Designing a minibinder for an IrrE N-terminal-like domain-containing protein

The target, possibly one domain of the full protein: MGLRVDEVPLDDDWPHGLWVPERRQIILRHGLDRITRRCVLAHELGHAHHRDMRSGFDSIDSRAERRADAFAALLLISPAEYALAEELHGPGVAGLAHALDVTPHLIRVWRGEHERKAP

The starting binder: MKKEELEKAAKLLLKAVKENEGKISKDTYYEFMEALMEIVNEAIDLGIKDPEFWKILNEIYRDIKEKVQ

Computed backbone of the complex, before any changes:
């Protein structure tokens, strides 16, 4: 049985998304734009994938957050898609984020995951 | 199952948070956040859409976060 995803009217003081492991639940802030919601969902799926035991509301574990970001970047951006977007639009983070339907943050995360492996 | 009971629980939690003057301990923070999340999840299960109810929960969250600093 899969994860449950709920959108609720939380205000700006809350994180964009929360992982609730004991309920196998992702809670998203209502009203996120399409791209932000896509990236936030992917990030929370990273927590689910890694079976993180902390909810997002009390998370101070930067390693778990970096793993979730890396998961989201790798899920949403393939090397082939990135290479094509860079060829067509140049290496600028804002242009790539727009071309790849992700936040600029995830472009930076993706680069960090691949720059250590680049020839 | 009972919106009125959940609303009462939310108001009691808000009162408890406000009665804690100044900064709160890490243990108290977790207790408040656990209680808040139980209410949030029950509200989701009940399908509560009432914006006035959600404003209470948002205020609880804000007050807790202000005291953690």
């Amino acid at each position: 049985m899969g994860l449950r995803v709920d959108e609720v009217p939380l205000d700006d003081d809350w994180p964009h998304g929360l992982w609730v492991p004991e309920r196998r639940q992702i809670i998203l802030r209502h009203g996120l734009d399409r791209i932000t919601r896509r990236c936030v969902l992917a990030h929370e799926l990273g927590h689910a994938h890694h079976r993180d035991m902390r909810s997002g509301f009390d998370s101070i574990d930067s390693r778990a957050e970096r793993r979730a970001d890396a998961f989201a970047a790798l899920l949403l951006i393939s090397p082939a898609e990135y290479a094509l977007a860079e060829e067509l639009h140049g290496p600028g983070v804002a242009g790539l984020a727009h071309a790849l339907d992700v936040t600029p943050h995830l472009i930076r995360v993706w680069r960090g995951e691949h720059e250590r492996k680049a020839p | 199952m009972k919106k009125e009971e959940l609303e009462k629980a939310a108001k009691l939690l808000l009162k408890a948070v406000k009665e804690n003057e100044g900064k709160i301990s890490k243990d108290t923070y977790y207790e408040f956040m656990e209680a808040l999340m139980e209410i949030v999840n029950e509200a989701i299960d009940l399908g509560i859409k009432d914006p006035e109810f959600w404003k209470i929960l948002n205020e609880i969250y804000r007050d807790i976060k202000e005291k953690v600093q």

Nothing here was measured: all structures and effects on binding are predicted by a model.

Problem: Does Y30->T strengthen or weaken the modelled complex?

Solution: It weakens it. Y30, on binder helix 2, rests against the target's D58, and with threonine the binder has no reliable placement. A short, beta-branched side chain may suit this helix poorly. The starting design remains the current lead.

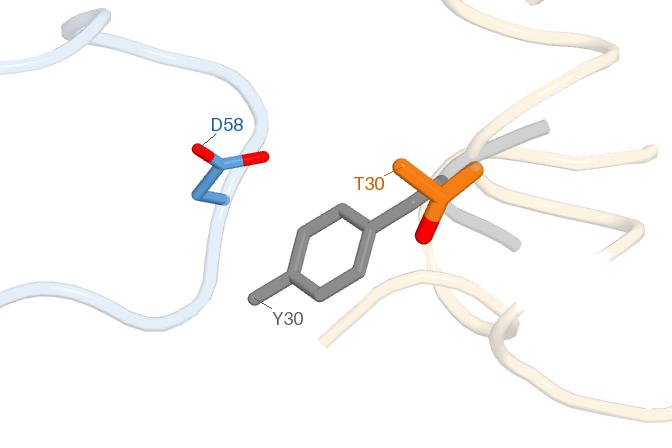
Y30->T near the target's D58, with the old side chain gray, the new one orange and target residues blue. Only one of the repeated predictions is pictured each time, with dashes for its possible hydrogen bonds; the description keeps to bonds found in a majority of the models.

Problem: Is L12->G + N41->F a predicted upgrade over the current lead?

Solution: Yes, and both changes carry forward. On helix 2, N41 hydrogen-bonds to the target's R23 and Q25, whereas phenylalanine lies against V20, R23 and I27. Covering that largely nonpolar patch plausibly outweighs the lost bonds. Position 12, on helix 1, makes no lasting contact either way, but its share is not isolated.

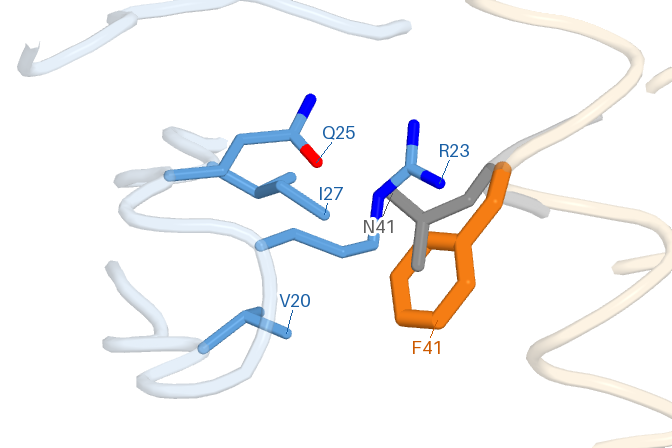
N41->F with the target's V20, R23, Q25 and I27.

Problem: Were the binder to carry V40->L, how would it fare against the target?

Solution: Likely better than the current lead, so leucine stays. Valine on helix 2 only grazes the target's W14, while leucine settles against it. The extra reach probably fills space beside the indole ring.

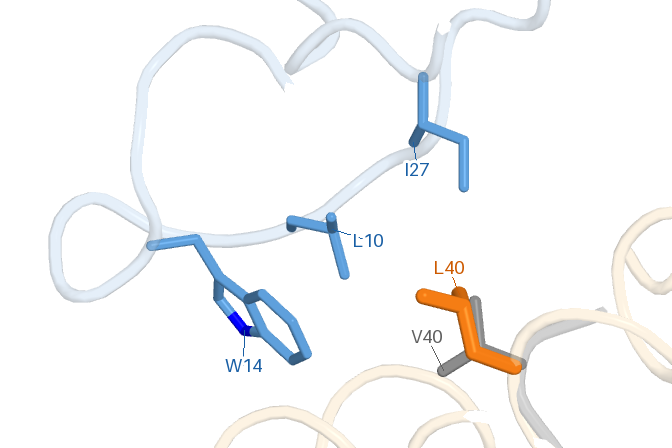
V40->L with the target's L10, W14 and I27.

Problem: Is the predicted effect of W54->K + Y61->I on affinity positive, negative or null?

Solution: Strongly negative, so the pair is dropped. On helix 3, W54 covers the target's V8, P9 and L10, and Y61 meets D13 and W14. The variant finds no dependable binding position. Putting a charge on the nonpolar patch is a plausible cause, though both rings go at once.

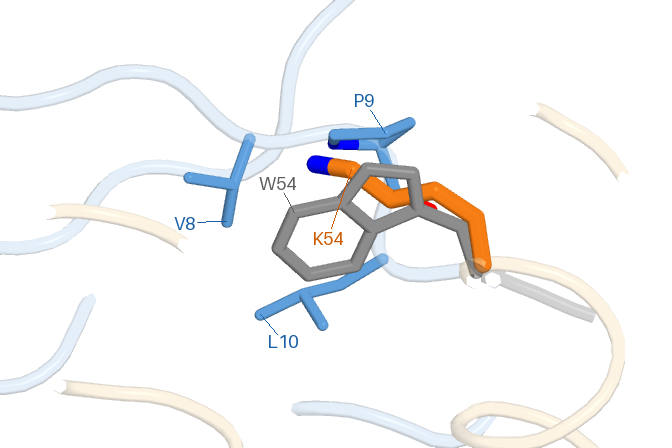
W54->K, laid onto the earlier design's pose, with the target's V8, P9 and L10.

Problem: Is W54->M + Y61->V expected to be favourable or unfavourable for binding?

Solution: Unfavourable, and neither is kept. Methionine holds the target's V8 and P9 but loses L10. Valine still meets D13 and W14 and adds F57. New hydrogen bonds form elsewhere, yet the binder's N58 lets go of the target's P9 and L10, and its M37 leaves W14. Tryptophan's breadth may be hard to replace.

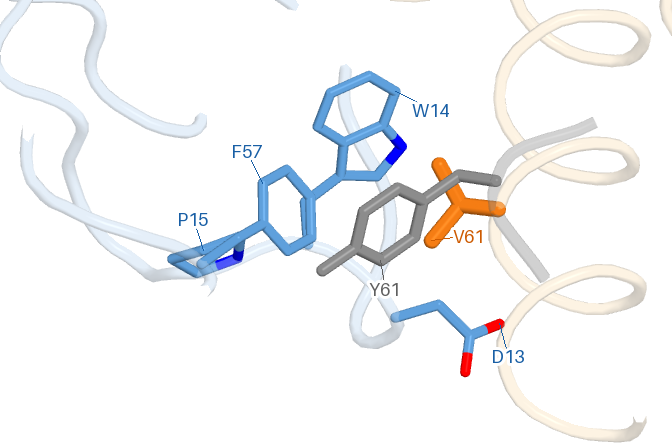
Y61->V with the target's D13, W14, P15 and F57.

Problem: In what direction, if any, would M37->F + L40->V move predicted binding?

Solution: Sharply downward, so the current lead stands. On helix 2, phenylalanine keeps methionine's contacts with the target's W14 and F57 and adds L18, while valine again only brushes W14. The reversal undoes an earlier gain, and the rigid ring may also fit less well than flexible methionine.

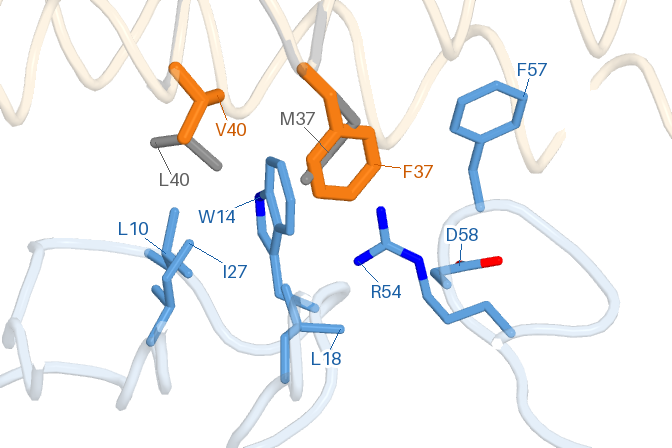
M37->F + L40->V with the target's L10, W14, L18, I27, R54, F57 and D58.

Problem: Does A9->I strengthen or weaken the computed complex?

Solution: It weakens it, and alanine stays. Neither residue at this helix 1 position holds on to the target, and the binder's Y61 and K65 even gain contacts around the target's P15 and D13. The contacts do not explain the loss.

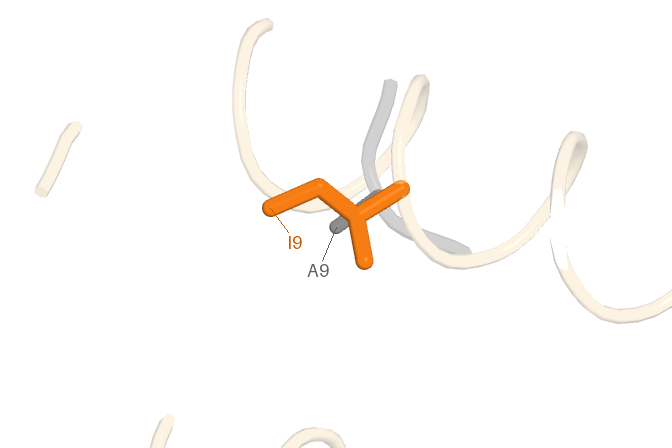
A9->I, with no target residue close enough to be drawn.

Problem: Is E34->D + I44->L + Y61->R an upgrade for predicted binding?

Solution: No, it is a large downgrade and is discarded. On helix 2, E34 forms a salt bridge with the target's R54, and I44 sits on D6, V8 and I27. With these and Y61 altered, the model cannot place the binder convincingly. Aspartate shortens the acid's reach and leucine shifts a branch, but no single change can be blamed.

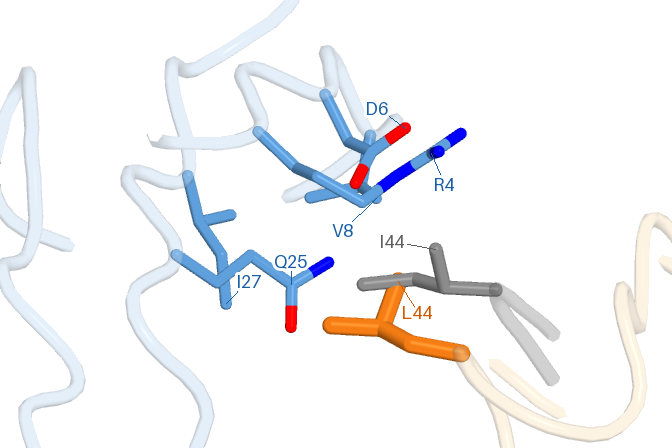
I44->L with the target's R4, D6, V8, Q25 and I27.

Problem: How would a binder carrying F41->Y fare against the target?

Solution: Likely on par with the current lead, which keeps phenylalanine. Tyrosine covers the same V20, R23 and I27 on the target and adds a hydrogen bond to R54. The ring seems to do the work, with the new bond perhaps only repaying the cost of taking the hydroxyl out of water.

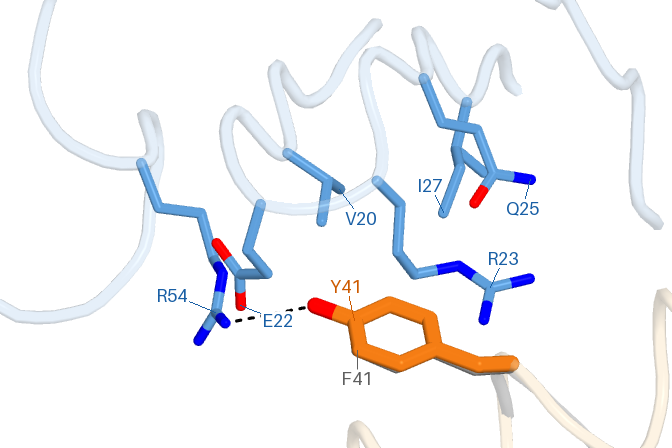
F41->Y with the target's V20, E22, R23, Q25, I27 and R54.

Problem: Is the modelled effect of M37->K + Y61->E on affinity positive, negative or null?

Solution: Strongly negative, and both are dropped. No trustworthy arrangement of the complex emerges. Lysine puts a charge where M37 nestles against the target's W14 and F57, and glutamate brings an acid beside the target's D13. Either could be responsible.

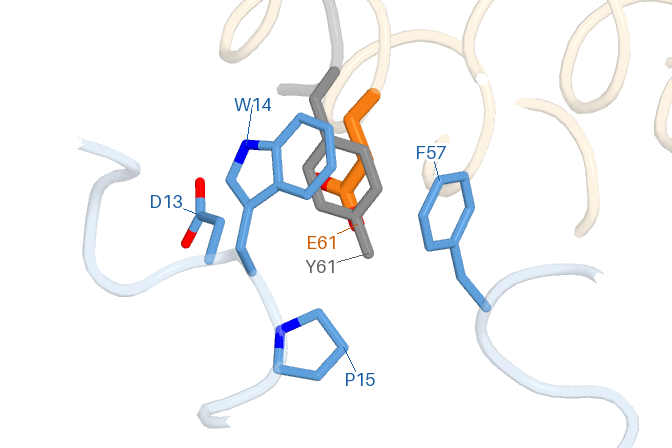
Y61->E with the target's D13, W14, P15 and F57.

Problem: Is Y30->E + F41->T predicted to be favourable or unfavourable for binding?

Solution: Unfavourable, so the current lead holds. Glutamate loses tyrosine's contact with the target's D58, possibly through repulsion between acids. Threonine hydrogen-bonds to the target's R23 but no longer covers V20 and I27, which fits a preference for a ring here. A new salt bridge from the binder's K65 to the target's D13 does not rescue the pair.

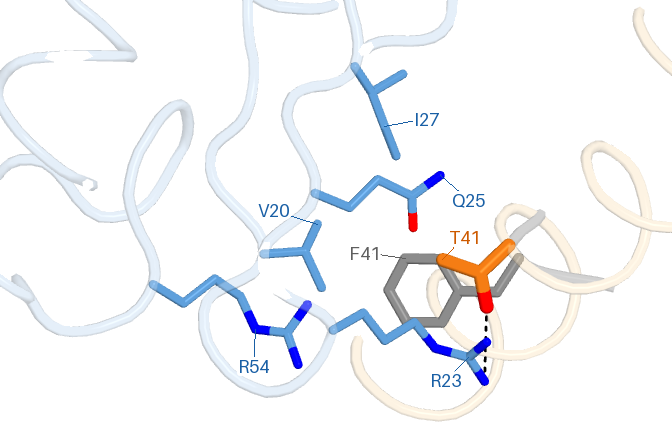
F41->T with the target's V20, R23, Q25, I27 and R54.

Problem: Which way, if any, would Y61->K + D63->E + V68->S move computed binding?

Solution: Upward, and all three helix 3 changes carry forward. Lysine still lies along the target's D13 and W14 and adds a hydrogen bond to the D13 backbone. The binder's L57 now meets W14, and its K65 forms a salt bridge with D13. Positions 63 and 68 make no lasting contact. A positive charge plausibly suits this acidic loop, though lysine is not tested alone.

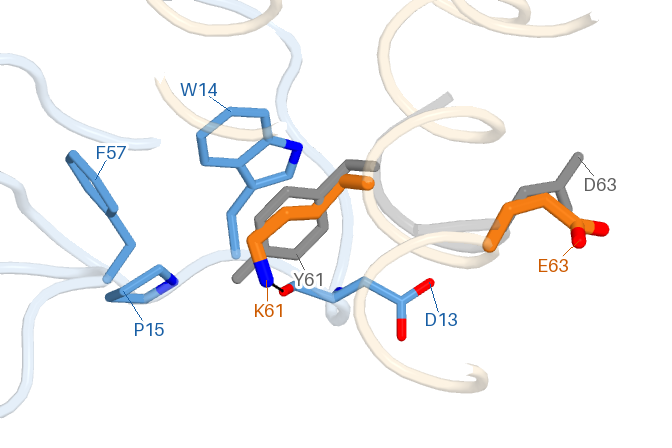
Y61->K + D63->E with the target's D13, W14, P15 and F57.

Problem: Does N58->L + R62->L + K65->Q strengthen or weaken the predicted complex?

Solution: It weakens it greatly, and the set is dropped. The binder's N58 hydrogen-bonds to the target's W14 and the backbone of P9 and D11, while R62 rests on D13 and K65 pairs with its charge. The variant has no reliable placement, probably because helix 3 gives up both hydrogen bonding and positive charge facing this loop.

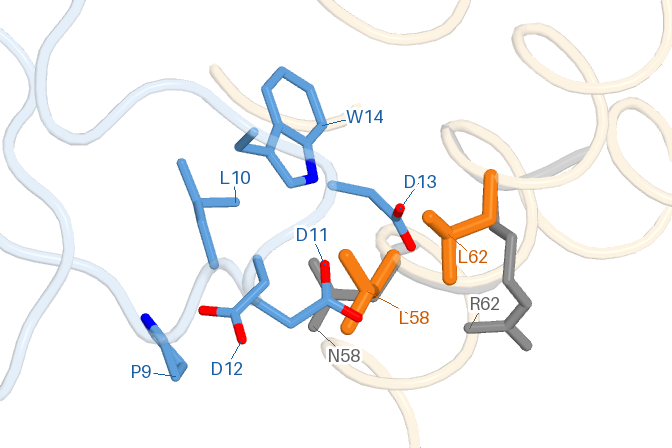
N58->L + R62->L, laid onto the earlier design's pose, with target residues P9 through W14.

Problem: Is Y30->Q a predicted upgrade over the current lead?

Solution: No, it is a sideways move, and tyrosine stays. By now Y30 only skims the target's F57 and D58, and glutamine leans on F57. A ring therefore seems dispensable here, at least when a long, neutral, helix-friendly residue replaces it.

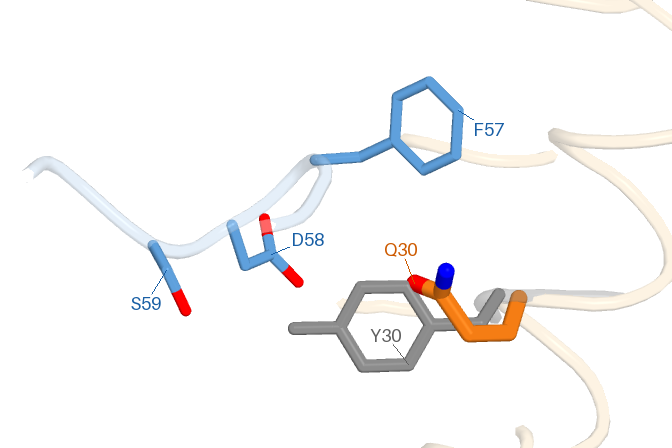
Y30->Q with the target's F57, D58 and S59.

Problem: Were the binder to carry L57->D, how would it fare?

Solution: Likely far worse than the current lead, so leucine stays. L57, on helix 3, presses against the target's W14, and with aspartate the model finds no convincing fit. An acid is probably costly to bury against that ring, especially near an acidic loop.

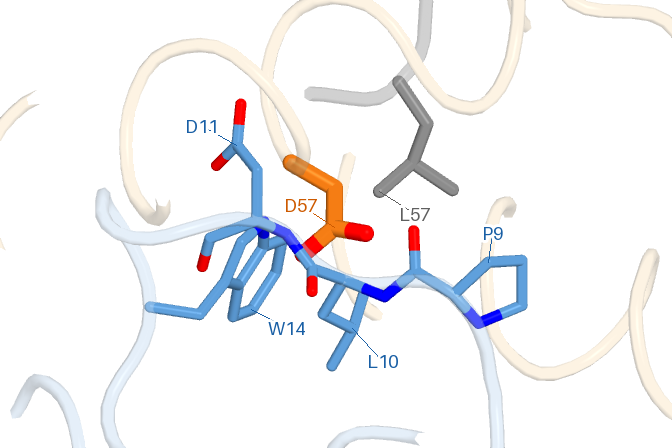
L57->D, laid onto the earlier design's pose, with the target's P9, L10, D11 and W14.

Problem: Is the expected effect of Y29->L + I44->L on affinity positive, negative or null?

Solution: Strongly negative, and neither is kept. Y29, on helix 2, hydrogen-bonds to the backbone of the target's F57, which leucine's side chain cannot do. L44 retains the target's V8 and I27 but loses D6, and the binder's L57 slips off W14. Either change may account for the loss.

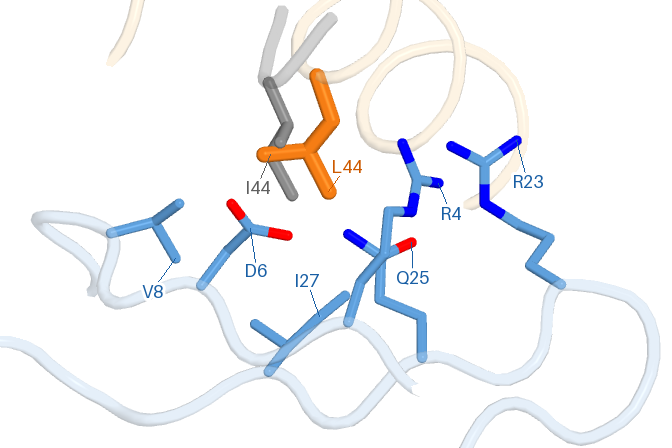
I44->L with the target's R4, D6, V8, R23, Q25 and I27.

Problem: Is E34->V + N58->G favourable or unfavourable for modelled binding?

Solution: Unfavourable, so the current lead stands. Valine trades the salt bridge with the target's R54 for contact with F57. Glycine loses asparagine's hydrogen bonds to the target's loop and may loosen helix 3. The binder's K61 gains a salt bridge with the target's D58, but K65 loses its own with D13.

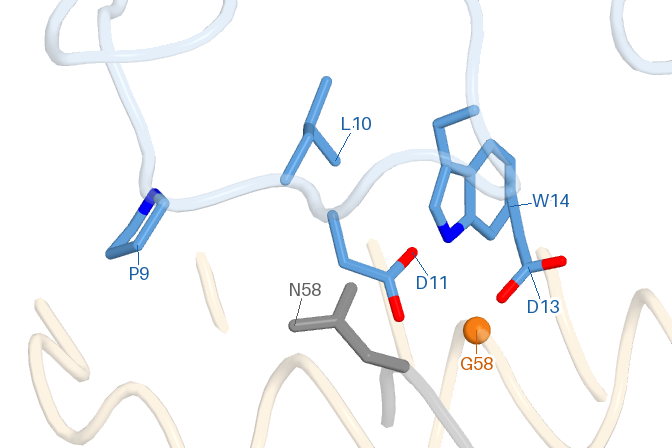
N58->G with the target's P9, L10, D11, D13 and W14.

Problem: In what direction, if any, would L40->I move predicted binding?

Solution: Steeply downward, and leucine is retained. In the current lead it spans the target's W14 and I27, whereas isoleucine reaches only W14, and the binder's L57 loses that ring. The isomers are the same size, so shape appears decisive: like valine, isoleucine branches close to the backbone.

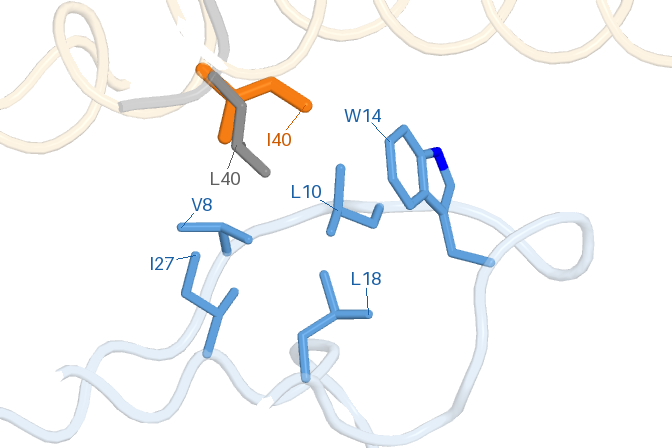
L40->I with the target's V8, L10, W14, L18 and I27.

Problem: Does L40->F + I44->L + D45->G strengthen or weaken the modelled complex?

Solution: It weakens it severely, and all three are dropped. The binder has no dependable placement. Phenylalanine may crowd the space by the target's W14 and I27, leucine reshapes the side chain on V8, and glycine removes D45's salt bridges from helix 2 to the target's R4 and R23. Their effects cannot be separated.

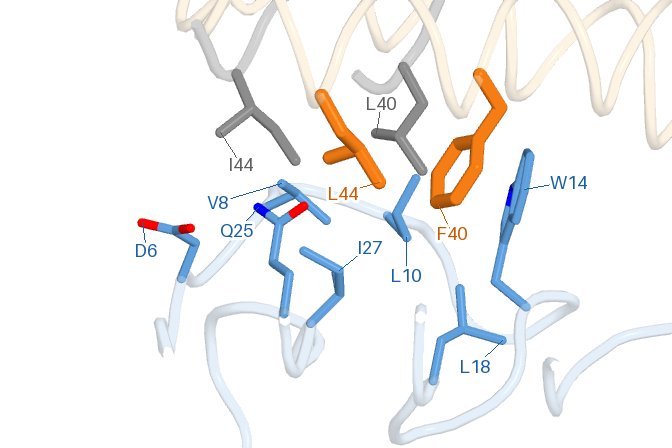
L40->F + I44->L with the target's D6, V8, L10, W14, L18, Q25 and I27.

The best design overall carries L12->G + V40->L + N41->F + Y61->K + D63->E + V68->S. It is predicted to bind far better than the start, with a confidently modelled interface.

Its sequence: MKKEELEKAAKGLLKAVKENEGKISKDTYYEFMEALMEILFEAIDLGIKDPEFWKILNEIKREIKEKSQ

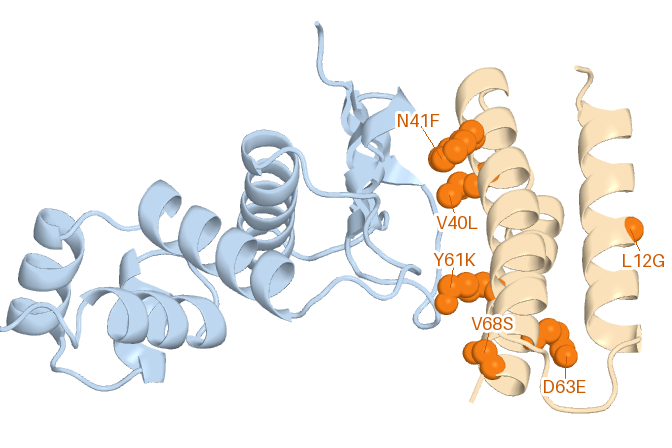
The final complex, with the target pale blue, the binder pale orange and side chains that differ from the start as orange spheres.

The predictions favor a closely fitted nonpolar core on helices 2 and 3. The binder's L36, M37, L40 and L57 gather around the target's W14, with the clearest evidence for leucine at 40 and against an acid at 57. An aromatic ring at 41 covers the target's V20, R23 and I27. The binder's I44 and W54 cover the target's V8 region, and its M33 meets F57.

Around that core, the predictions favor matched polar partners, though these were changed only in combinations. The binder's N58 and Y29 hydrogen-bond to the target's backbone, its basic K61, R62 and K65 face D13, and its acidic E34 and D45 meet the target's arginines.

The predictions weigh against charges in the core, beta-branching at 40, threonine at 30 and isoleucine at 9, even though that position lies away from the target. Every set that replaces I44, W54 or N58 also fares worse, so these are best left alone.